The target is an Lrp/AsnC family transcriptional regulator.

Target sequence: MDEILEILEKDARITAQEIAKLTKKDVASVKKKIKKFEKEGIILRYKTVINEQLIETQNKKIRALIEVNVLPQKNLGFDYIAERIYKFPEVTSCYLVSGTYDLLIVVEGRDMQTISNFIAEKLSPLEHVRGTVTHFLLKKYKEDNVILKYRDENKRIAISY

Starting binder: GPGDKAILSITSKGKTNQFEILRDYLDIDETVKGFLAVFSKKAAPFLKKKKLKRLAKKLEKKLRRKLKAFKEKGGNATVTVPNAEDLANQ

Here is the predicted structure of the unmutated complex.
């Protein structure tokens, strides 16, 4: 993988000047190459990894990991049904996996009712979906190579002496 | 124990929807509402409105009883709903 892409993957806010220093290339060359990656669709998006546990909000989303079993497709393979599934806005990730089920998807919602309604009304009725197993995501320890720290409530009490 | 789980399952027309919920994270009201939504949607094509409502109430009562016992006593719990086509033939 290109050295510039490796650096950006670890720190999306790094400047072209800093990348140029790290790679011993001129800044203009780095800027041109980054623009080319964006134009060609090699760089799709820059995103922020947020530790939601440290945000004091009452409208936190819940997530489910859903195993999806599909019927075999003659000439279309799994891509046909995966496309129909990942186009639902509730689906934030969709993976073809090797194992006892075919697709693993991540679904977001306000509450369990919202996720259950998505399954009942949108996912399960799809012609090629044979079955689902829903696991609610309880805690994220590490995501996108970032360890998610949480606040220790007992330490706050001891400090507030 | 910490791995104790409830497994809720419904099958209709050869399609199965299953939910797995850990005991320590169980919200009985949310779980019952979510599972009943799946049941009602899958059973609606096969049952008249009055029968569907009656069976949904019966299922709700069973779910709440089983999930309450699961939350209090632990161990694994399983609830499997009969095939909706079979219910329509009764």
């Amino acid at each position: 993988m290109d050295e510039i892409l490796e650096i950006l993957e670890k720190d999306a806010r790094i400047t072209a000047q800093e990348i140029a220093k790290l790679t011993k290339k001129d800044v203009a060359s780095v800027k041109k190459k980054i623009k080319k990656f964006e134009k060609e669709g090699i760089i799709l998006r820059y995103k922020t990894v947020i530790n939601e546990q440290l945000i004091e909000t009452q409208n936190k989303k819940i997530r489910a990991l859903i195993e999806v079993n599909v019927l075999p497709q003659k000439n279309l393979g799994f891509d046909y049904i995966a496309e129909r599934i990942y186009k639902f806005p509730e689906v934030t990730s969709c993976y073809l996996v090797s194992g006892t089920y075919d697709l693993l998807i991540v679904v977001e919602g306000r509450d369990m009712q919202t996720i259950s309604n998505f399954i009942a009304e949108k996912l399960s009725p799809l012609e090629h979906v044979r079955g689902t197993v829903t696991h609610f995501l309880l805690k994220k320890y590490k995501e996108d190579n970032v360890i998610l720290k949480y606040r220790d409530e007992n330490k706050r009490i001891a400090i507030s002496y | 124990g910490p791995g104790d789980k409830a497994i809720l399952s419904i099958t209709s027309k050869g399609k199965t929807n299953q939910f797995e919920i850990l005991r320590d994270y169980l919200d009985i009201d949310e779980t019952v509402k979510g599972f009943l939504a799946v049941f009602s949607k899958k059973a609606a094509p096969f049952l008249k409105k009055k029968k569907l409502k009656r069976l949904a109430k019966k299922l709700e009562k069973k779910l709440r009883r089983k999930l309450k016992a699961f939350k209090e006593k632990g161990g694994n719990a399983t609830v499997t709903v009969p095939n909706a086509e079979d219910l329509a033939n009764q």

All structures and outcomes here are computed predictions, untested by experiment.

## Variant 1

Binder Y25, in a loop, rests against target L138, while V38, in helix 1, grazes target S116 and A120. Do Y to F at position 25 and V to L at position 38 weaken binding?

No, predicted binding is stronger, and this variant becomes the parent. F25 stays against L138, L38 settles against A120, and binder G34 gains a backbone hydrogen bond to target S116. Leucine may fill the space better, though neither mutation is tested alone.

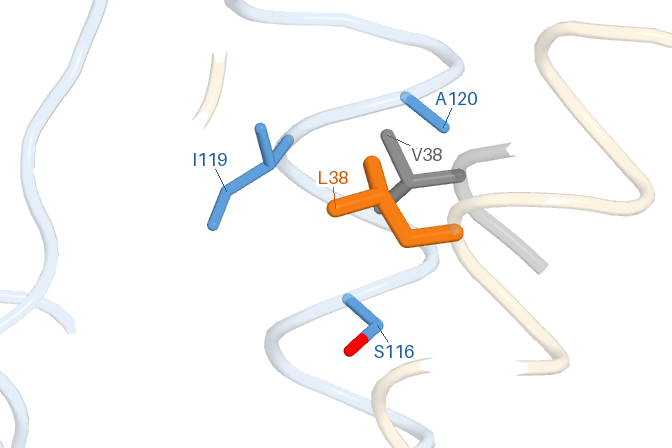
V to L at position 38, old side chain gray and new orange, with target S116, I119 and A120 in blue. These views use one predicted model apiece and draw its polar contacts as dashes; the text counts only contacts that most of the models share.

## Variant 2

Binder Q18, in strand 2, forms backbone hydrogen bonds with target T132 and T134 and touches V133. Should Q to E at position 18 leave binding intact, or change it?

It should leave it intact, and the parent stays. E18 keeps the same contacts, probably because strand pairing depends on the backbone.

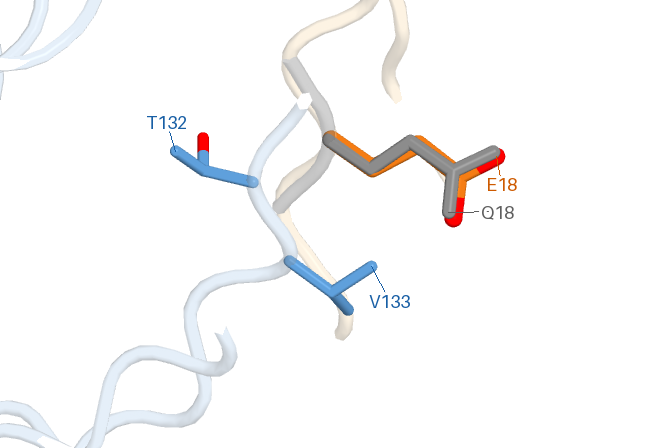
Q to E at position 18, with target T132 and V133.

## Variant 3

Binder N17, in strand 2, touches target I119 and hydrogen bonds to S124 and T132; F25 meets target L138. Would N to H at position 17 and F to Y at position 25 help engagement?

Yes, they are predicted to help greatly, and both carry forward. H17 keeps its predecessor's contacts and also packs against S124, while Y25 still meets L138. Histidine plausibly adds surface without sacrificing hydrogen bonds, although its effect is not isolated.

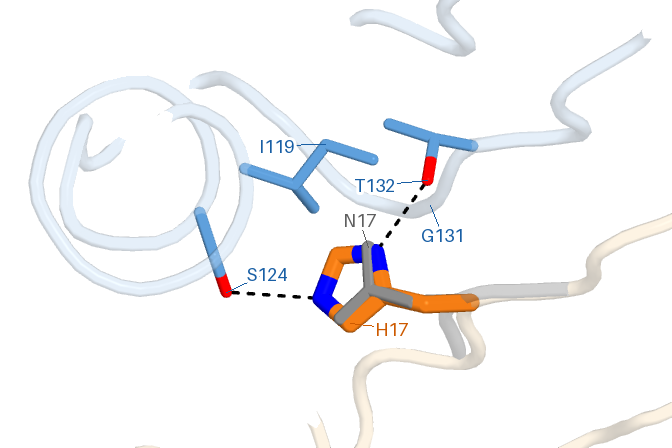
N to H at position 17, with target I119, S124 and T132.

## Variant 4

Binder K15, in strand 2, hydrogen bonds to the target backbone at S124, L126 and V129 and lies against V129 and R130. Binder E30, in helix 1, touches target M112 and bonds to its backbone. What follows from K to M at position 15 and E to W at position 30?

Predicted binding becomes much weaker, so both are dropped. M15 retains only R130, W30 touches target D111, M112, S160 and Y161, and binder I21 loses target F136. The added packing apparently cannot replace the hydrogen bonds lost at both positions.

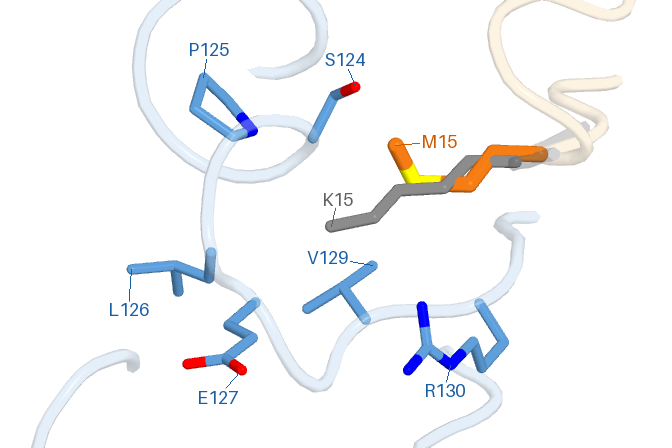
K to M at position 15, with target S124, L126, V129 and R130.

## Variant 5

Binder H17 hydrogen bonds to target S124 and T132; K42, in helix 1, bonds to target S124 and touches A120. Should I worry about H to F at position 17 with K to R at position 42?

Yes, binding is predicted to worsen sharply, and the parent stands. F17 touches target I119, S124 and T132, but its ring cannot form histidine's hydrogen bonds, one likely cause. R42 keeps S124 but loses A120, and binder A37 loses target Q113.

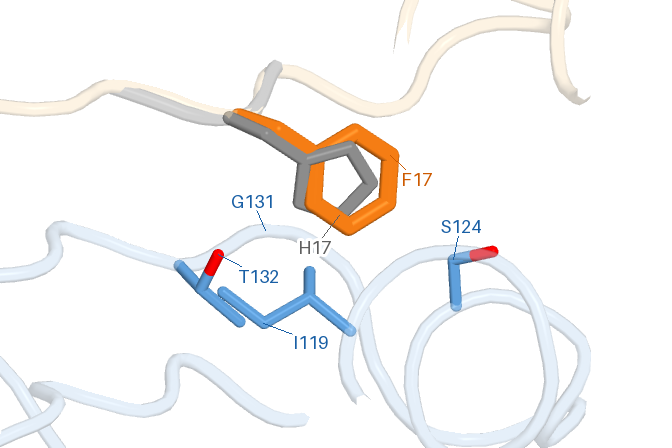
H to F at position 17, with target I119, S124 and T132.

## Variant 6

Binder L38 sits against target I119 and A120. Is L to A at position 38 an upgrade?

No, it is a large predicted downgrade, so leucine stays. A38 reaches only target S116, which binder F19 stops touching. A methyl group is probably too small to cover this hydrophobic patch of the target helix.

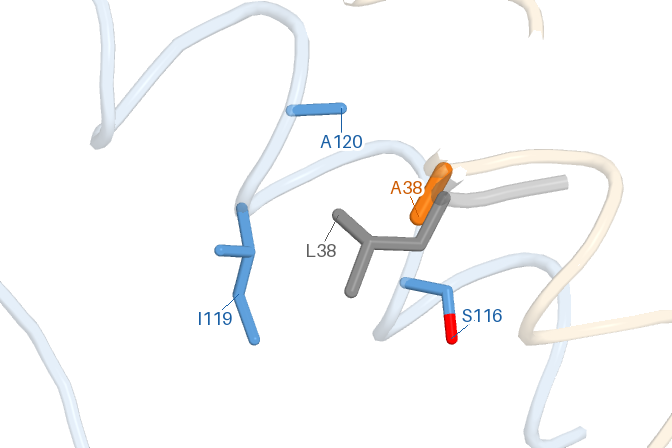
L to A at position 38, with target S116, I119 and A120.

## Variant 7

Binder H17 hydrogen bonds to target S124 and T132, and E30 to the backbone of target M112. Do H to F at position 17 and E to L at position 30 weaken binding?

Yes, modelled binding is far poorer, and neither is kept. F17 touches S124 and T132 without bonding, and L30 only brushes M112. Binder F19 and I21 lose target S116 and F136, respectively. Both variants with F17 fare badly, suggesting a need for polar atoms there, but each carries a second mutation.

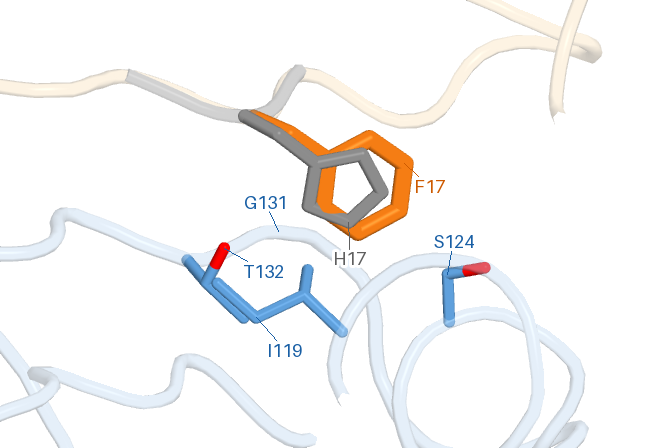
H to F at position 17, with target I119, S124 and T132.

## Variant 8

The backbone of binder G34, in helix 1, hydrogen bonds to target S116. Should G to T at position 34 leave binding intact, or change it?

It should change it much for the worse, so glycine remains. T34 touches target M112 and Q113, but the S116 bond disappears. Binder K41 also loses target A120, and K42 its bond to target S124. The branched side chain probably holds the two helices apart.

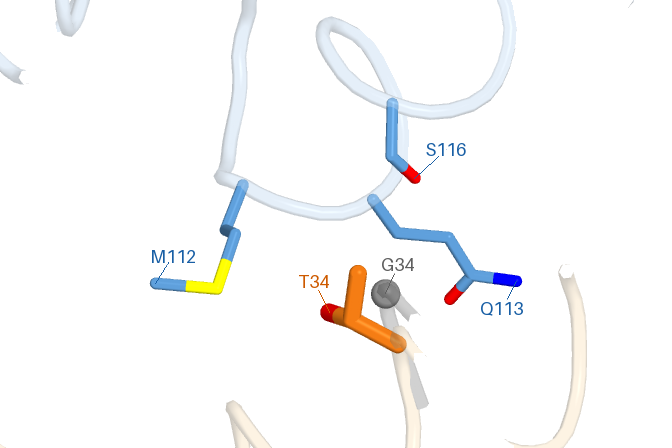
G to T at position 34, with target M112, Q113 and S116.

## Variant 9

Binder K42 touches target A120 and hydrogen bonds to S124. Would K to L at position 42 help engagement?

Yes, it is expected to help, and this variant becomes the parent. L42 keeps A120 without the hydrogen bond, while binder L38 shifts from target A120 to S116. A nonpolar side chain may suit A120's methyl group better, and a flexible lysine's bond may be worth little.

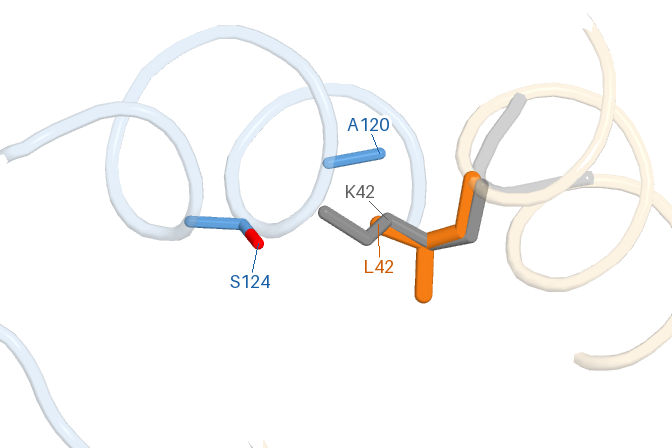
K to L at position 42, with target A120 and S124.

## Variant 10

Binder K15 bonds to the target loop at S124, L126 and V129, and Q18 pairs with target T132 and T134. What follows from K to L at position 15 and Q to L at position 18?

Computed binding becomes far weaker, and the parent is retained. The binder cannot be placed reliably, so its new contacts are unknown. Losing lysine's hydrogen-bonding amino group is a plausible but unproven cause.

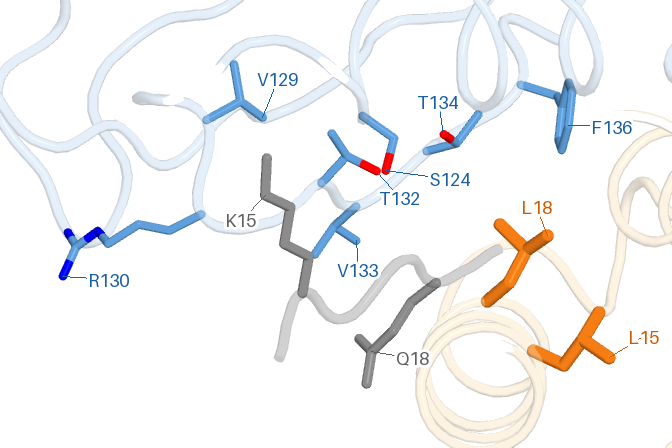
K to L at position 15 and Q to L at position 18, overlaid on the parent's pose, with target S124, V129, T132 and T134.

## Variant 11

Binder F19, in strand 2, nestles among target S116, I119, T134 and F136, and E30 bonds to target M112. Should I worry about F to G at position 19 with E to S at position 30?

Yes, predicted binding worsens, and both are discarded. G19 scarcely reaches T134, and S30 only skims M112. Binder E20 loses target V133, and L38 trades target S116 for A120. Lost aromatic packing and the missing hydrogen bond may both contribute.

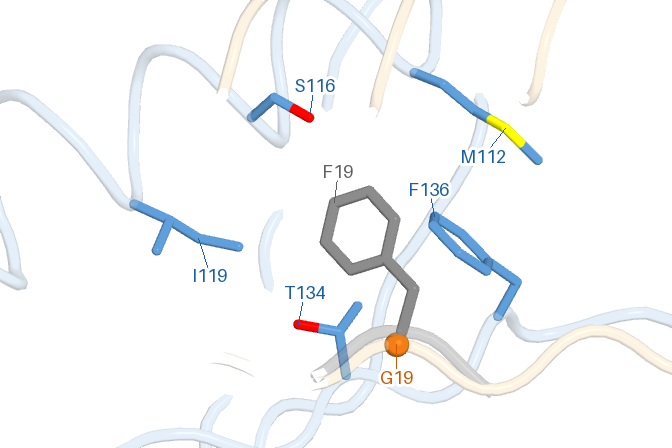
F to G at position 19, with target S116, I119, T134 and F136.

## Variant 12

Binder Q18 pairs with target T132 and T134, and L38 contacts target S116 and I119. Is Q to I at position 18 with L to I at position 38 an upgrade?

No, more of a predicted sidegrade, so the parent stays. Both positions keep their contacts, while binder K41 gains target N117 and F19 loses target S116. Isoleucine seems to supply much the same nonpolar bulk as leucine.

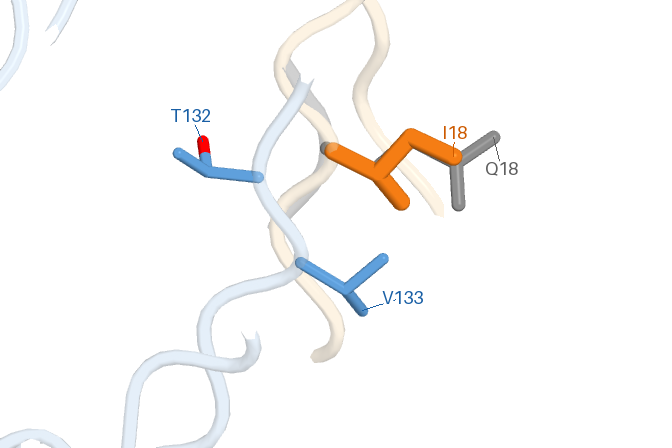
Q to I at position 18, with target T132 and V133.

## Variant 13

Binder K13, in a loop, and T78, in strand 3, make no lasting target contact. Do K to N at position 13 and T to I at position 78 weaken binding?

No, predicted binding is comparable, and neither is adopted. The new residues also stay off the interface, which probably explains it.

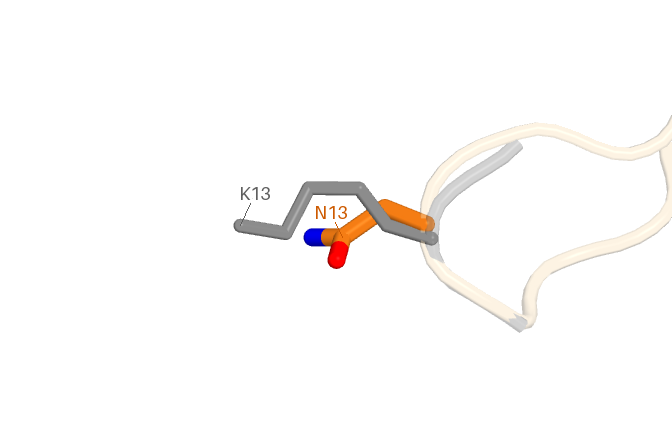
K to N at position 13, with no target residue nearby.

## Variant 14

Binder Q18 pairs with target T132 and T134, whereas V81, in strand 3, has no regular target partner. Should Q to E at position 18 and V to I at position 81 leave binding intact, or change it?

It is expected to stay intact, and the parent is unchanged. E18 preserves the pairing and I81 gains no partner, so the added charge again appears tolerated.

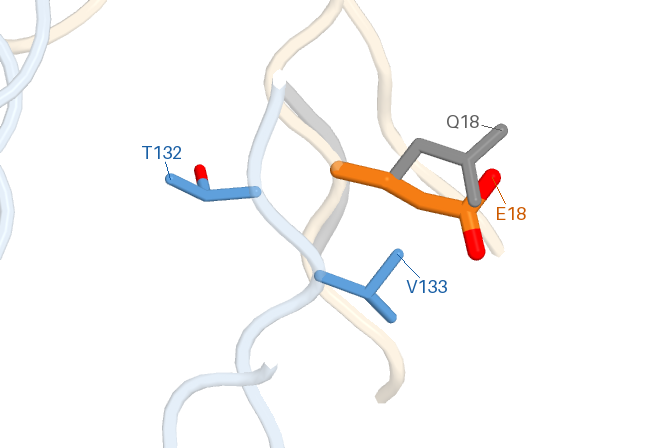
Q to E at position 18, with target T132 and V133.

## Variant 15

Binder E20, in strand 2, pairs with target T134 and touches V133 and H135; T31, in helix 1, grazes target M112. Would E to Y at position 20 and T to L at position 31 help engagement?

No, modelled engagement seems unaffected, and neither carries forward. Y20 keeps the same contacts, L31 packs against M112, and binder L38 moves from target S116 to A120. The contacts do not explain why the extra packing brings no benefit.

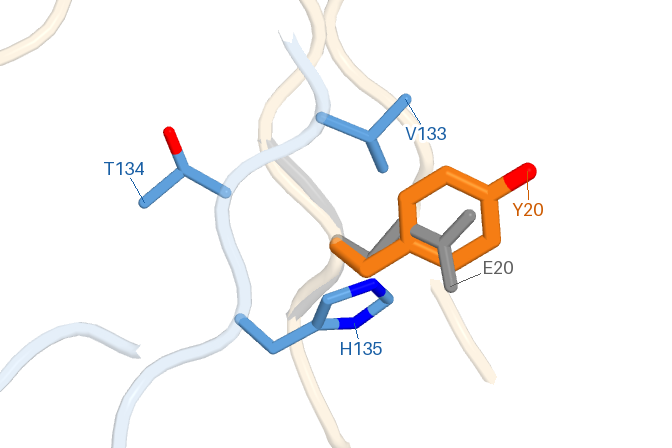
E to Y at position 20, with target V133, T134 and H135.

## Variant 16

Binder L47, in a loop, and R64, in helix 2, lack consistent target contacts. What follows from L to V at position 47 and R to Y at position 64?

Predicted binding is essentially unchanged, and the parent stands. Neither replacement engages the target, the likely reason.

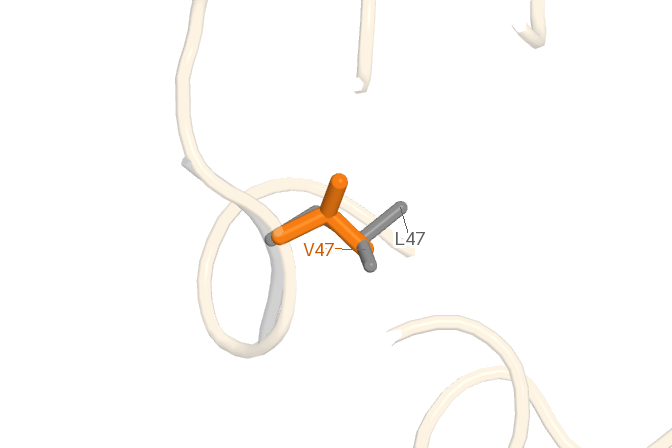
L to V at position 47, with no target residue nearby.

## Variant 17

Binder S12, in strand 1, has no stable target contact, while Q18 pairs with target T132 and T134. Should I worry about S to A at position 12 with Q to E at position 18?

No, they seem to leave predicted binding alone, and neither is kept. A12 adds no contact, and E18 maintains the backbone bonds, presumably what matters there.

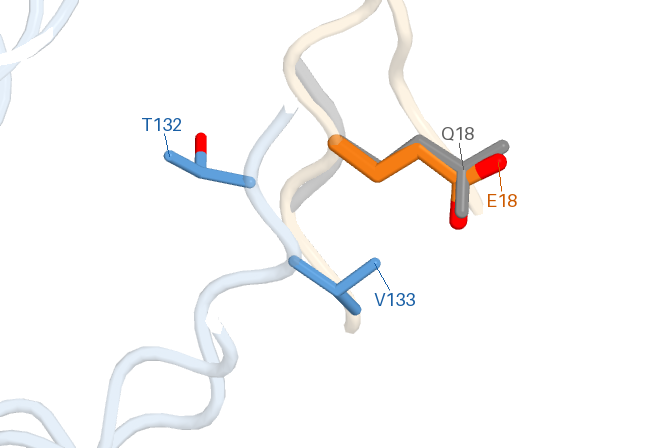
Q to E at position 18, with target T132 and V133.

## What does this target want from a binder?

The best design is variant 9: GPGDKAILSITSKGKTHQFEILRDYLDIDETVKGFLALFSKLAAPFLKKKKLKRLAKKLEKKLRRKLKAFKEKGGNATVTVPNAEDLANQ

It carries N to H at position 17, V to L at position 38 and K to L at position 42. Its interface is confidently modelled, and its predicted binding is far better than the starting binder's.

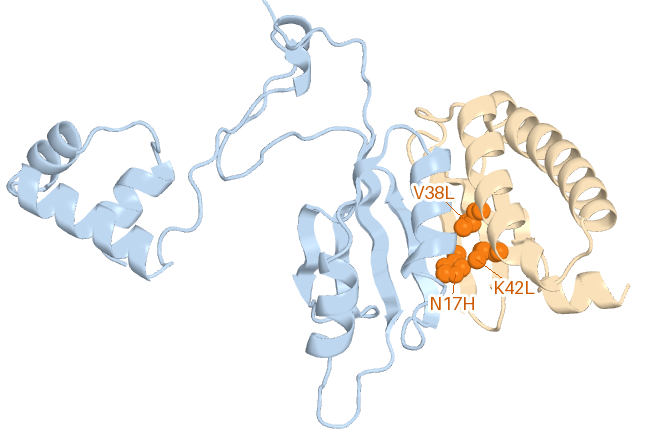
The final complex, target pale blue and binder pale orange, with side chains that differ from the start as orange spheres.

The predictions favor a binder strand paired with target T132 and T134 through the backbone of positions 16, 18 and 20, the last two tolerating other side chains. Along that strand they favor lysine at 15 to bond to the target loop, histidine at 17 to bond to target S124 and T132, and phenylalanine at 19 against target I119 and F136. These three preferences, like that for glutamate at 30 beside target M112, are inferred from paired mutations.

Single mutations give firmer evidence on the binder helix, where the predictions favor glycine at 34 for close approach, a large aliphatic side chain at 38, and leucine at 42 against target A120. The mutations tried away from the interface make little difference. What the predictions suggest avoiding is crowding position 34, shrinking 19 or 38, or stripping the hydrogen-bonding groups from 15, 17 and 30.